Minibinder mutations against an Actinomycetes RidA family protein

The target was a RidA family protein from Actinomycetes.

Target sequence: MAGNDEAVTPPPAPAYRRINDLVLLSGQVGVDALWRVVGPDFEDEARQVFRNIATTLAEVDCTLADAVFVRTYLSDFAYFAAFNDVWRAVFGDSPPARTTVQAGLHPPFRIECEVVAAVPPGAAGSPGR

Starting binder sequence: MIDKWVKVYIYKLEDKETGVKVKAVVFILENKKGEYYWELQANAKEKKQKIGPGGEEKAKTLEEALKAALEAAFEFLKKVAKEKQ

Backbone model:
Amino acid sequence: MAGNDEAVTPPPAPAYRRINDLVLLSGQVGVDALWRVVGPDFEDEARQVFRNIATTLAEVDCTLADAVFVRTYLSDFAYFAAFNDVWRAVFGDSPPARTTVQAGLHPPFRIECEVVAAVPPGAAGSPGR
Amino acid sequence: MIDKWVKVYIYKLEDKETGVKVKAVVFILENKKGEYYWELQANAKEKKQKIGPGGEEKAKTLEEALKAALEAAFEFLKKVAKEKQ
């Protein structure tokens, strides 16, 4: 029985909200453009979460380097070591602050991330007020 | 074990003739052999399309991988612009 290819219904929420220099992302999950969970390996799903974070941050001219806090929810802590491997590959030597917890996630998700980013001074998307 | 994300780039592309805009997020990765490759997520206003994992050829430098990724992003822009006409 292979993984479920059925599309997940998107939540009724914006991808992010911005106030001043802070951008708060809604929980990011590892779905493709058709809202199907990327898999079957957990690492593929987790990498997709970070791709989706990167593309959402790009809407406000931010990159992953601008992330300052990542809260990660894992459906099972059996994924914790694999998550850390992905995390190291994504962030290298300059990771944001983080918290990782186990939580009941909406099936079929195994990982979800909340992100806070700070818009750097002089970025094109900075508010001119 | 897992290939490293060396750098992530954001490009805003526009076809001046049609006004079509594409935002391209380019992921440059490095394998264990020190070879570079790319992945691309490119979105147009009217469509969200992911151009899949990068070109099959590995590059010796980051700059070569980035050039290949940008060529793919421009091809996507041209394709979307052509569909709008």

All structures and binding outcomes here are computed predictions, with no experimental measurements behind them.

The first mutant changed binder Glu39 to Trp and Lys50 to Leu, both in strands. The starting design could not be placed reliably on the target, so neither old residue had known contacts. The pair was predicted to diminish binding and was dropped. Its placement was also uncertain, leaving no structural explanation.

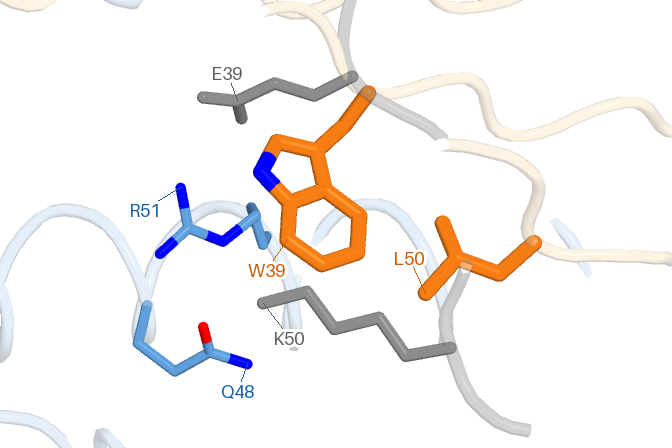
Glu39 to Trp and Lys50 to Leu near target Gln48 and Arg51, with old side chains gray, new ones orange and target residues blue. These views use one predicted model apiece and draw its polar contacts as dashes; the discussion ignores those that don't recur across predictions.

Asp3 to Ser altered a loop residue near the binder's N terminus, again with no known contacts. This was a poorer predicted binder than the starting design and was set aside. The binding mode stayed unresolved.

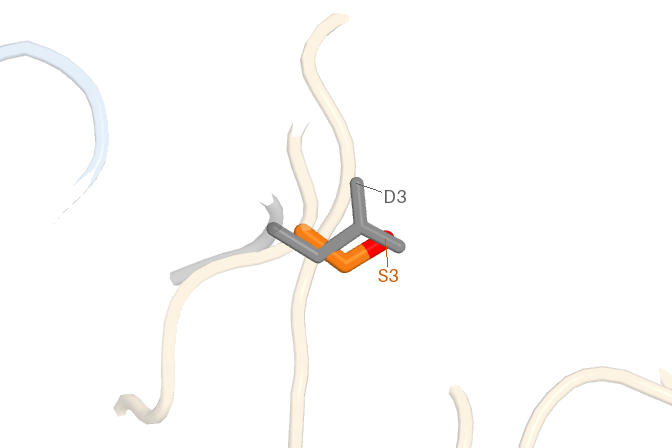
Asp3 to Ser, with the old binder laid onto the new pose and no target residue close enough to draw.

Ile2 to Leu, in the same loop, was paired with Lys84 to Glu in the binder's helix. Neither had an assignable partner beforehand. The result was a predicted gain, and this became the best design so far. The binder now had a credible placement, with Leu2 against target Glu43, Asp85 and Val86 and Glu84 making no lasting contact. Leucine's shape may have suited that helical surface, although the mutations were not tested separately.

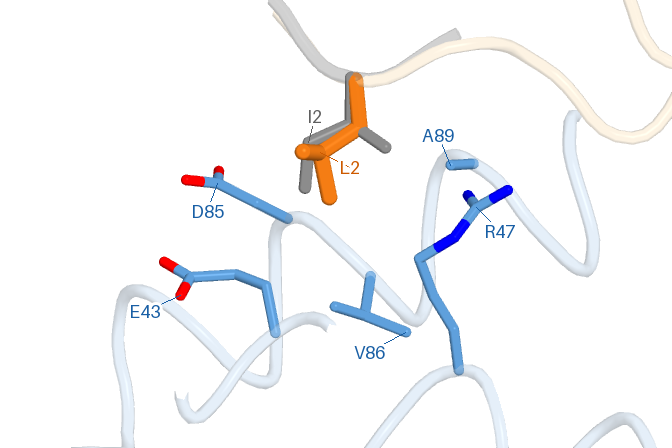
Ile2 to Leu beside target Glu43, Arg47, Asp85, Val86 and Ala89.

The next mutant combined Lys7 to Glu in the first strand with Glu46 to Asp in a loop. Neither old residue consistently touched the target. The pair was predicted to destabilize the complex and was discarded. The placement became uncertain again, which the contacts did not explain.

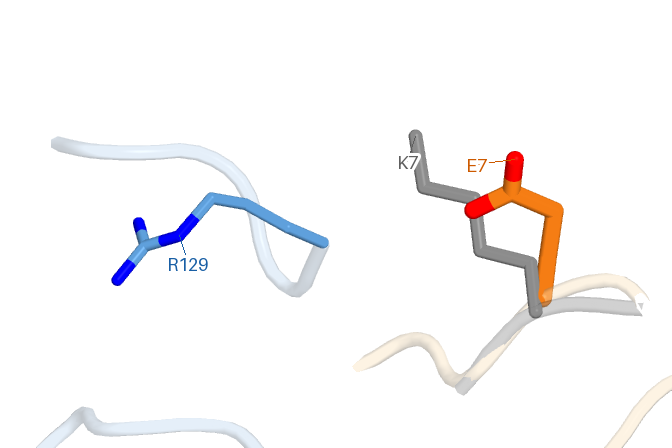
Lys7 to Glu near target Arg129.

Gln49 to Lys, in the fourth strand, came with Lys67 to Glu in the helix. Both replaced residues without a regular target partner. A predicted loss followed, so neither was kept. The new side chains found no partners either, and the cause was unclear.

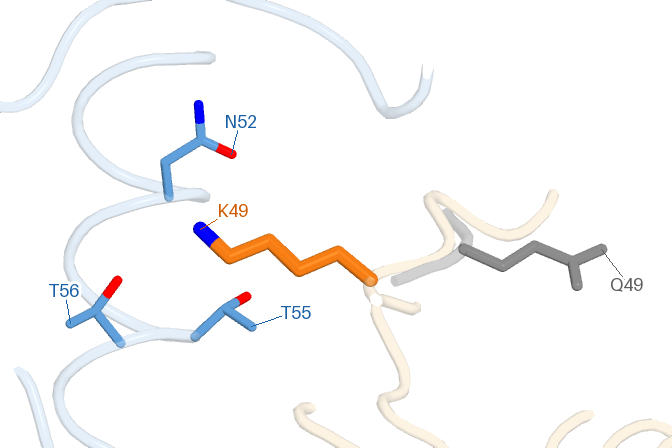
Gln49 to Lys near target Asn52, Thr55 and Thr56, with the old binder laid onto the new pose.

Gln49 to Arg was then tried alone at that unengaged position. Predicted binding was essentially unchanged, and the best design so far stood. Arg49 formed no persistent contact, which probably explains why the added charge made little difference.

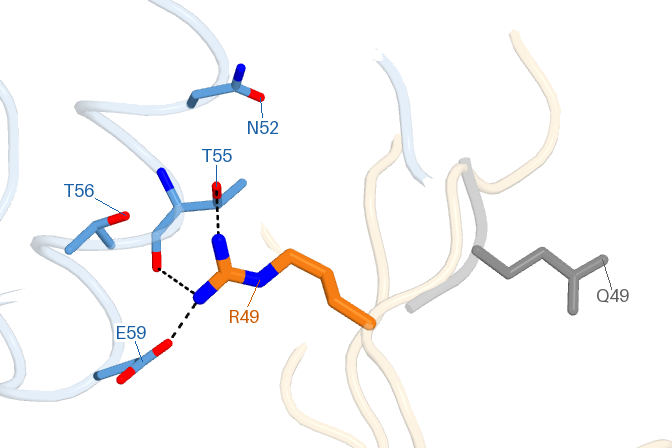
Gln49 to Arg near target Asn52, Thr55, Thr56 and Glu59, with the old binder laid onto the new pose.

Trp5 to Tyr changed a first-strand residue that lay against target Arg47, Phe50, Arg51, Leu64, Ala89 and Val90, with a hydrogen bond between its backbone and that of Ala89. This single mutation brought a large predicted loss and was rejected. The binder no longer settled reliably on the target. Tyrosine's smaller ring and polar hydroxyl probably could not replace the broad indole in this largely hydrophobic site.

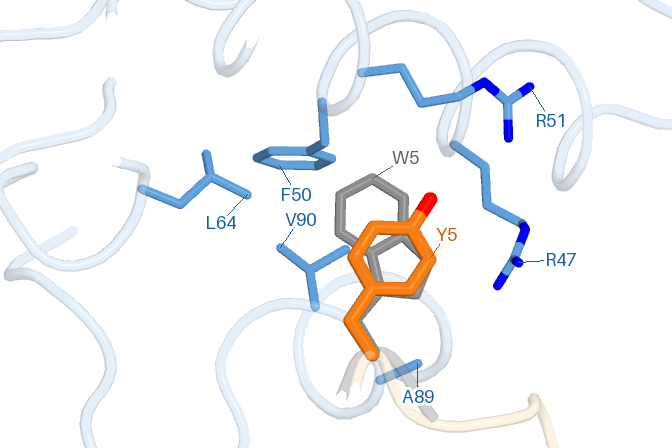
Trp5 to Tyr among target Arg47, Phe50, Arg51, Leu64, Ala89 and Val90.

Leu29 to Ile, Asn43 to Ile and Gln49 to Arg were made together in the binder's strands. Leu29 had grazed target Arg47, while the other two had no stable contacts. The combination was predicted to stabilize the complex, and all three were carried forward. Ile29 still only brushed Arg47 and Arg49 remained unengaged, but Ile43 now rested on target Thr55. Nonpolar contact with the threonine's methyl group was a plausible contributor, though Ile43 was never tested alone.

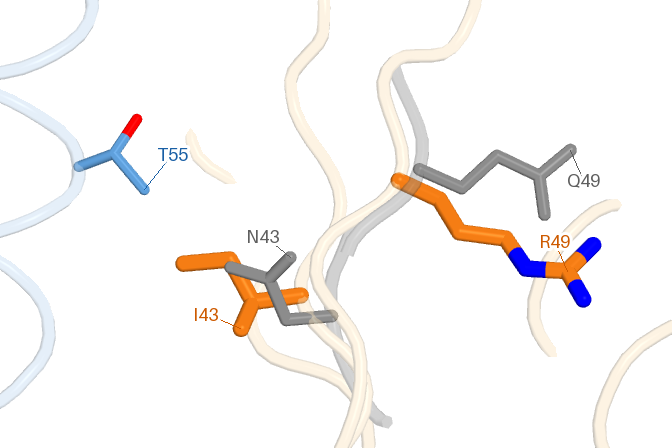
Asn43 to Ile and Gln49 to Arg, with target Thr55.

Another mutant carried Asp3 to Tyr, Val25 to Thr and Glu39 to Asp. The backbone of Asp3 had hydrogen-bonded to target Arg47, Val25 had lightly touched Ala54, Thr55 and Ala58, and Glu39 had formed a salt bridge with Arg51. This was a much poorer predicted binder and was abandoned. No dependable placement remained. Aspartate may have been too short for the salt bridge, but the bulky tyrosine or polar threonine could also have been responsible.

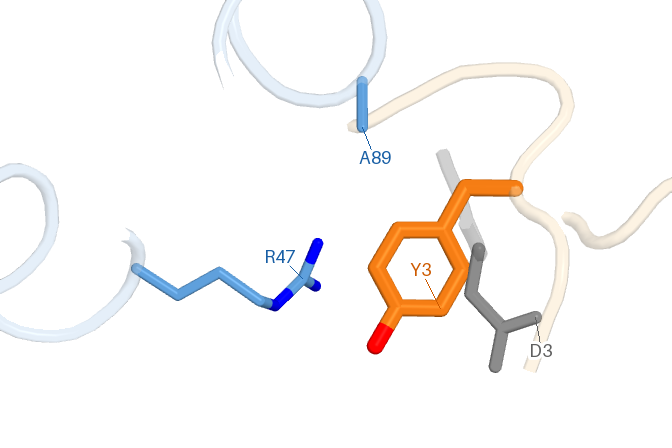
Asp3 to Tyr near target Arg47 and Ala89, with the mutant laid onto the earlier design's pose.

Glu39 to Asp also appeared alongside Lys23 to Phe and Phe27 to Tyr, both in the second strand. Lys23 had formed a salt bridge with target Asp61 and hydrogen bonds to the backbone of Ala58 and Glu59. Phe27 had covered target Arg51 and Ala54, and Glu39 had paired with Arg51. The set was predicted to diminish binding sharply and was not kept. Its position on the target was unresolved. Phenylalanine can supply none of lysine's polar interactions, a likely cost that could not be separated from the other changes.

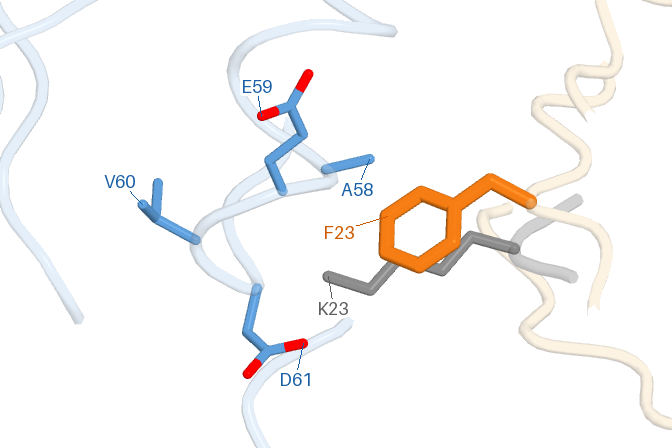
Lys23 to Phe beside target Ala58, Glu59, Val60 and Asp61.

Lys12 to Ile, Phe27 to Tyr and Ile29 to Thr came next. Lys12, in the first strand, had made a salt bridge with target Asp61, Phe27 had leaned on Arg51 and Ala54, and Ile29 had skimmed Arg47. The mutant was predicted to destabilize the complex severely, and the best design so far was retained. The binding mode was lost, perhaps because a charge pair was removed while hydroxyl groups entered nonpolar positions.

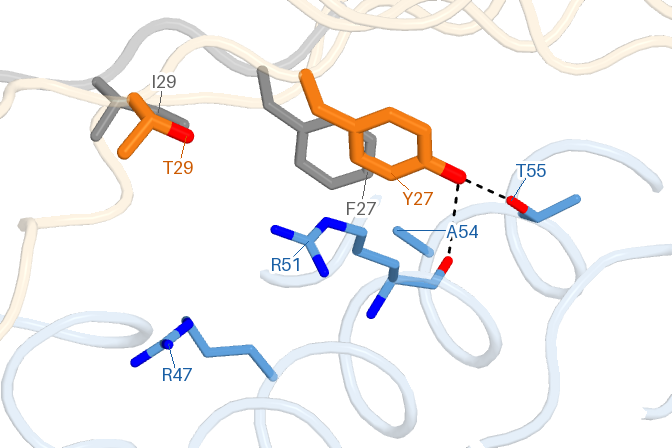
Phe27 to Tyr and Ile29 to Thr near target Arg47, Arg51, Ala54 and Thr55.

Asp3 to Ser was revisited with Glu39 to Arg, at the positions that bonded to target Arg47 and Arg51, respectively. The predicted loss was large, and both were dropped. The complex could not be modelled with confidence. Arg39 would put a positive charge opposite Arg51, suggesting repulsion, although Ser3 had already been unfavorable alone in the starting design.

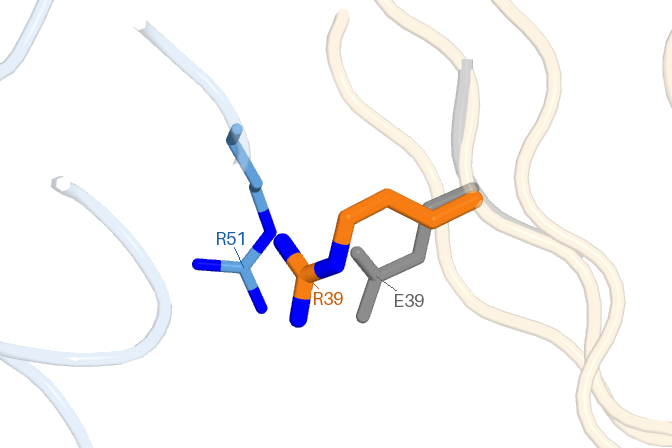
Glu39 to Arg near target Arg51, with the mutant laid onto the earlier design's pose.

Ile51 to Asp replaced a fourth-strand residue that had no consistent target contact. It was predicted to boost binding and became the best design so far. Asp51 lay against target Ala33 and hydrogen-bonded to its backbone, despite the nearby negative charge of Asp32. Binder Gln41 also gained a hydrogen bond to target Gln48 and contact with Arg51, and binder Arg49 bonded to Asn52. These additions apparently outweighed any repulsion.

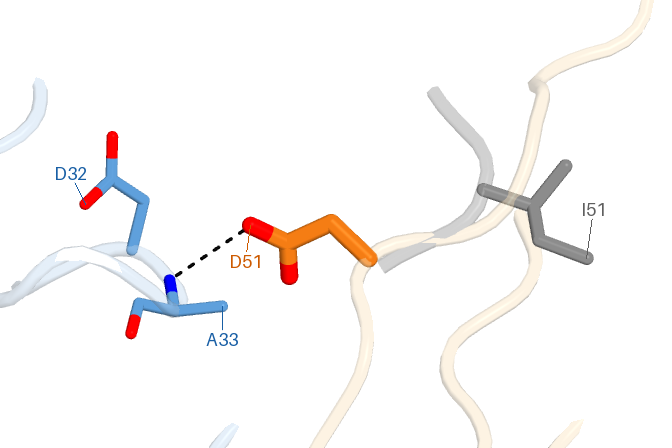
Ile51 to Asp beside target Asp32 and Ala33, with the old binder laid onto the new pose.

Lys50 to Leu was next made on its own, at a neighboring position with no regular partner. This gave a better predicted binder and was kept. Leu50 only grazed target Ala33, but binder Lys47 and Arg49 both formed salt bridges with target Glu59, and Arg49 gave up Asn52 while settling against Thr56. The benefit was probably indirect, through a better-seated fourth strand. The earlier predicted loss with Leu50 had come together with Trp39, in a different background.

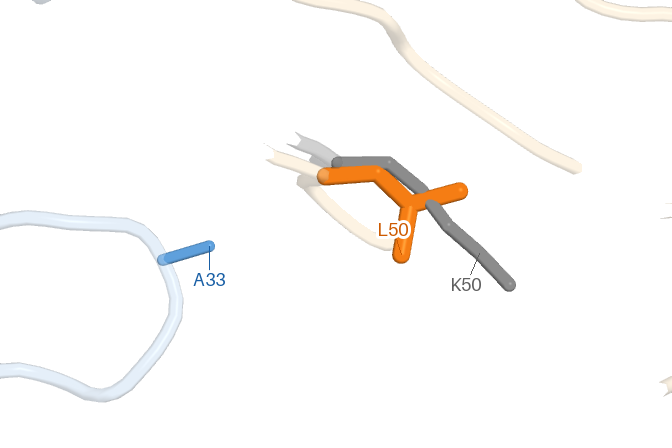
Lys50 to Leu near target Ala33.

Asp3 to Glu was combined with Lys47 to Ser and Arg49 to His. Asp3 at this stage only brushed target Arg47 and Ala89. Binder Lys47 and Arg49 both paired with Glu59, and Arg49 also lay along Thr55 and Thr56, hydrogen-bonding to the latter. The outcome was a steep predicted loss, and none was adopted. Glu3 just reached Ala89, His49 still lay on the threonines, and both Ser47 and His49 hydrogen-bonded to Glu59. The salt bridges were gone, suggesting that neutral hydrogen bonds were a poor substitute.

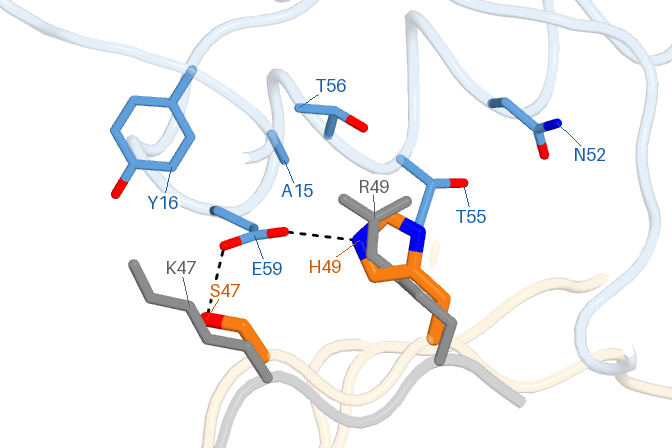
Arg49 to His and Lys47 to Ser near target Ala15, Tyr16, Asn52, Thr55, Thr56 and Glu59.

Gly54 to Lys and Ala59 to Phe, in a binder loop, were joined by Leu62 to Lys in the helix. None of the old residues held a contact with the target. The three were predicted to stabilize the complex and entered the best design so far. Phe59 and Lys62 made no lasting contacts, and Lys54 sat near the like-charged target Arg51. Binder Asp3 regained its backbone hydrogen bond to Arg47, while binder Gln41 lost contacts with Arg51 and Thr55. These shifts did not clearly account for the result.

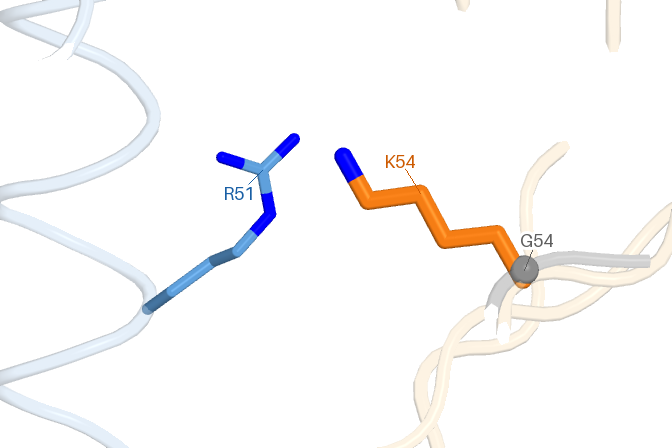
Gly54 to Lys near target Arg51.

Leu2 to Val, Trp5 to Arg and Asp51 to Lys formed another mutant. Leu2 had rested on target Asp85 and Val86, Trp5 had occupied the site around Phe50, Leu64 and Val90, and Asp51 had bonded to the Ala33 backbone. The set was predicted to diminish binding greatly and was discarded. No trustworthy placement survived. Given the earlier tyrosine result, losing the indole was a likely cause, though the other mutations may have contributed.

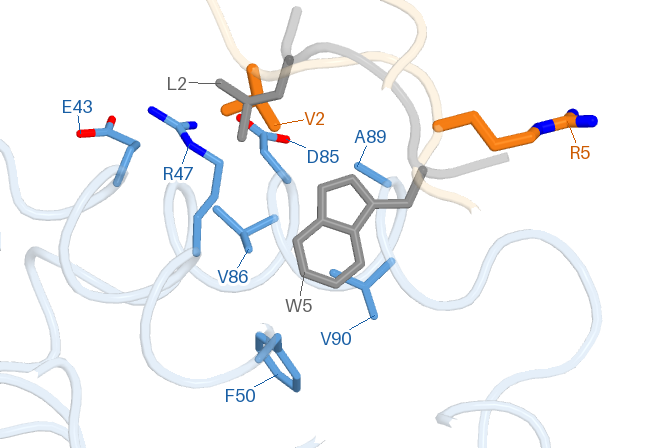
Trp5 to Arg and Leu2 to Val near target Glu43, Arg47, Phe50, Asp85, Val86, Ala89 and Val90.

Arg49 to Ser shortened the side chain that ran along target Thr55 and Thr56, hydrogen-bonded to Thr56 and paired with Glu59. It was a poorer predicted binder, so arginine stayed. Ser49 made only glancing contact with Ala33 and Thr55. Binder Gln41 gained contacts with target Gln48, Arg51 and Thr55, but binder Lys47 lost its salt bridge, and Asp3 and Trp5 lost their hold on target Arg47. Arginine's reach and charge seemed to matter once this strand had engaged Glu59, which would explain its lack of effect earlier.

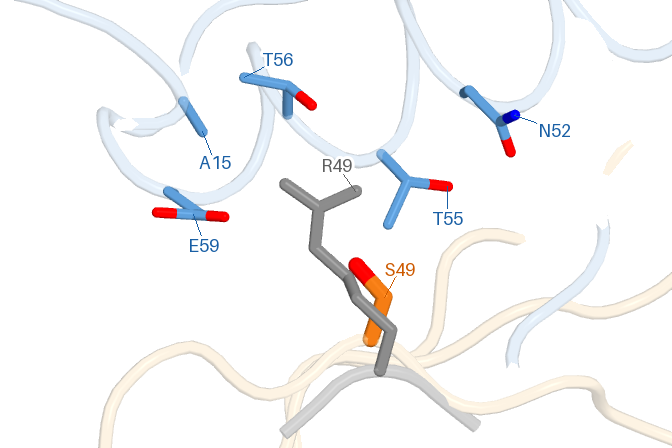
Arg49 to Ser near target Ala15, Asn52, Thr55, Thr56 and Glu59.

The best design overall carried Leu2, Ile29, Ile43, Arg49, Leu50, Asp51, Lys54, Phe59, Lys62 and Glu84. It was a far better predicted binder than the start, with a confidently modelled interface.

Final binder sequence: MLDKWVKVYIYKLEDKETGVKVKAVVFIIENKKGEYYWELQAIAKEKKRLDGPKGEEKFKTKEEALKAALEAAFEFLKKVAKEEQ

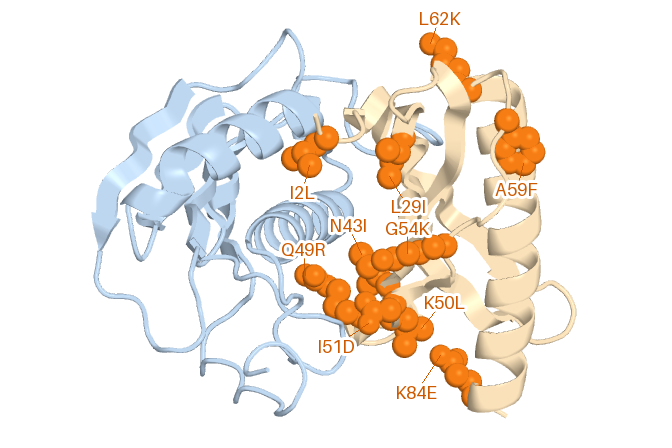
The final complex, with the target pale blue, the binder pale orange and side chains that differ from the start as orange spheres.

For this target, the predictions favored tryptophan at binder position 5, against target Phe50, Leu64 and Val90, with Leu2 nearby on Asp85 and Val86. Nonpolar side chains at binder positions 25, 27 and 43 covered the target helix from Arg51 to Glu59, while binder Tyr9, Ile10 and Tyr11 met the target's tail at Gly128. Around these, the predictions favored long positive side chains at binder positions 12 and 23 for target Asp61, and at 47 and 49 for target Glu59. They also favored binder Glu39 opposite target Arg51, Asp3 beside Arg47, and Asp51, supported by Leu50, at the Ala33 loop.

The predictions argued against replacing Trp5, even with tyrosine, and against shortening Arg49 once it was engaged. Removing the lysines that faced acidic residues, shortening or reversing the charge of Glu39, and adding hydroxyls to the nonpolar strand face also looked unfavorable, though those changes were only seen in combination with others.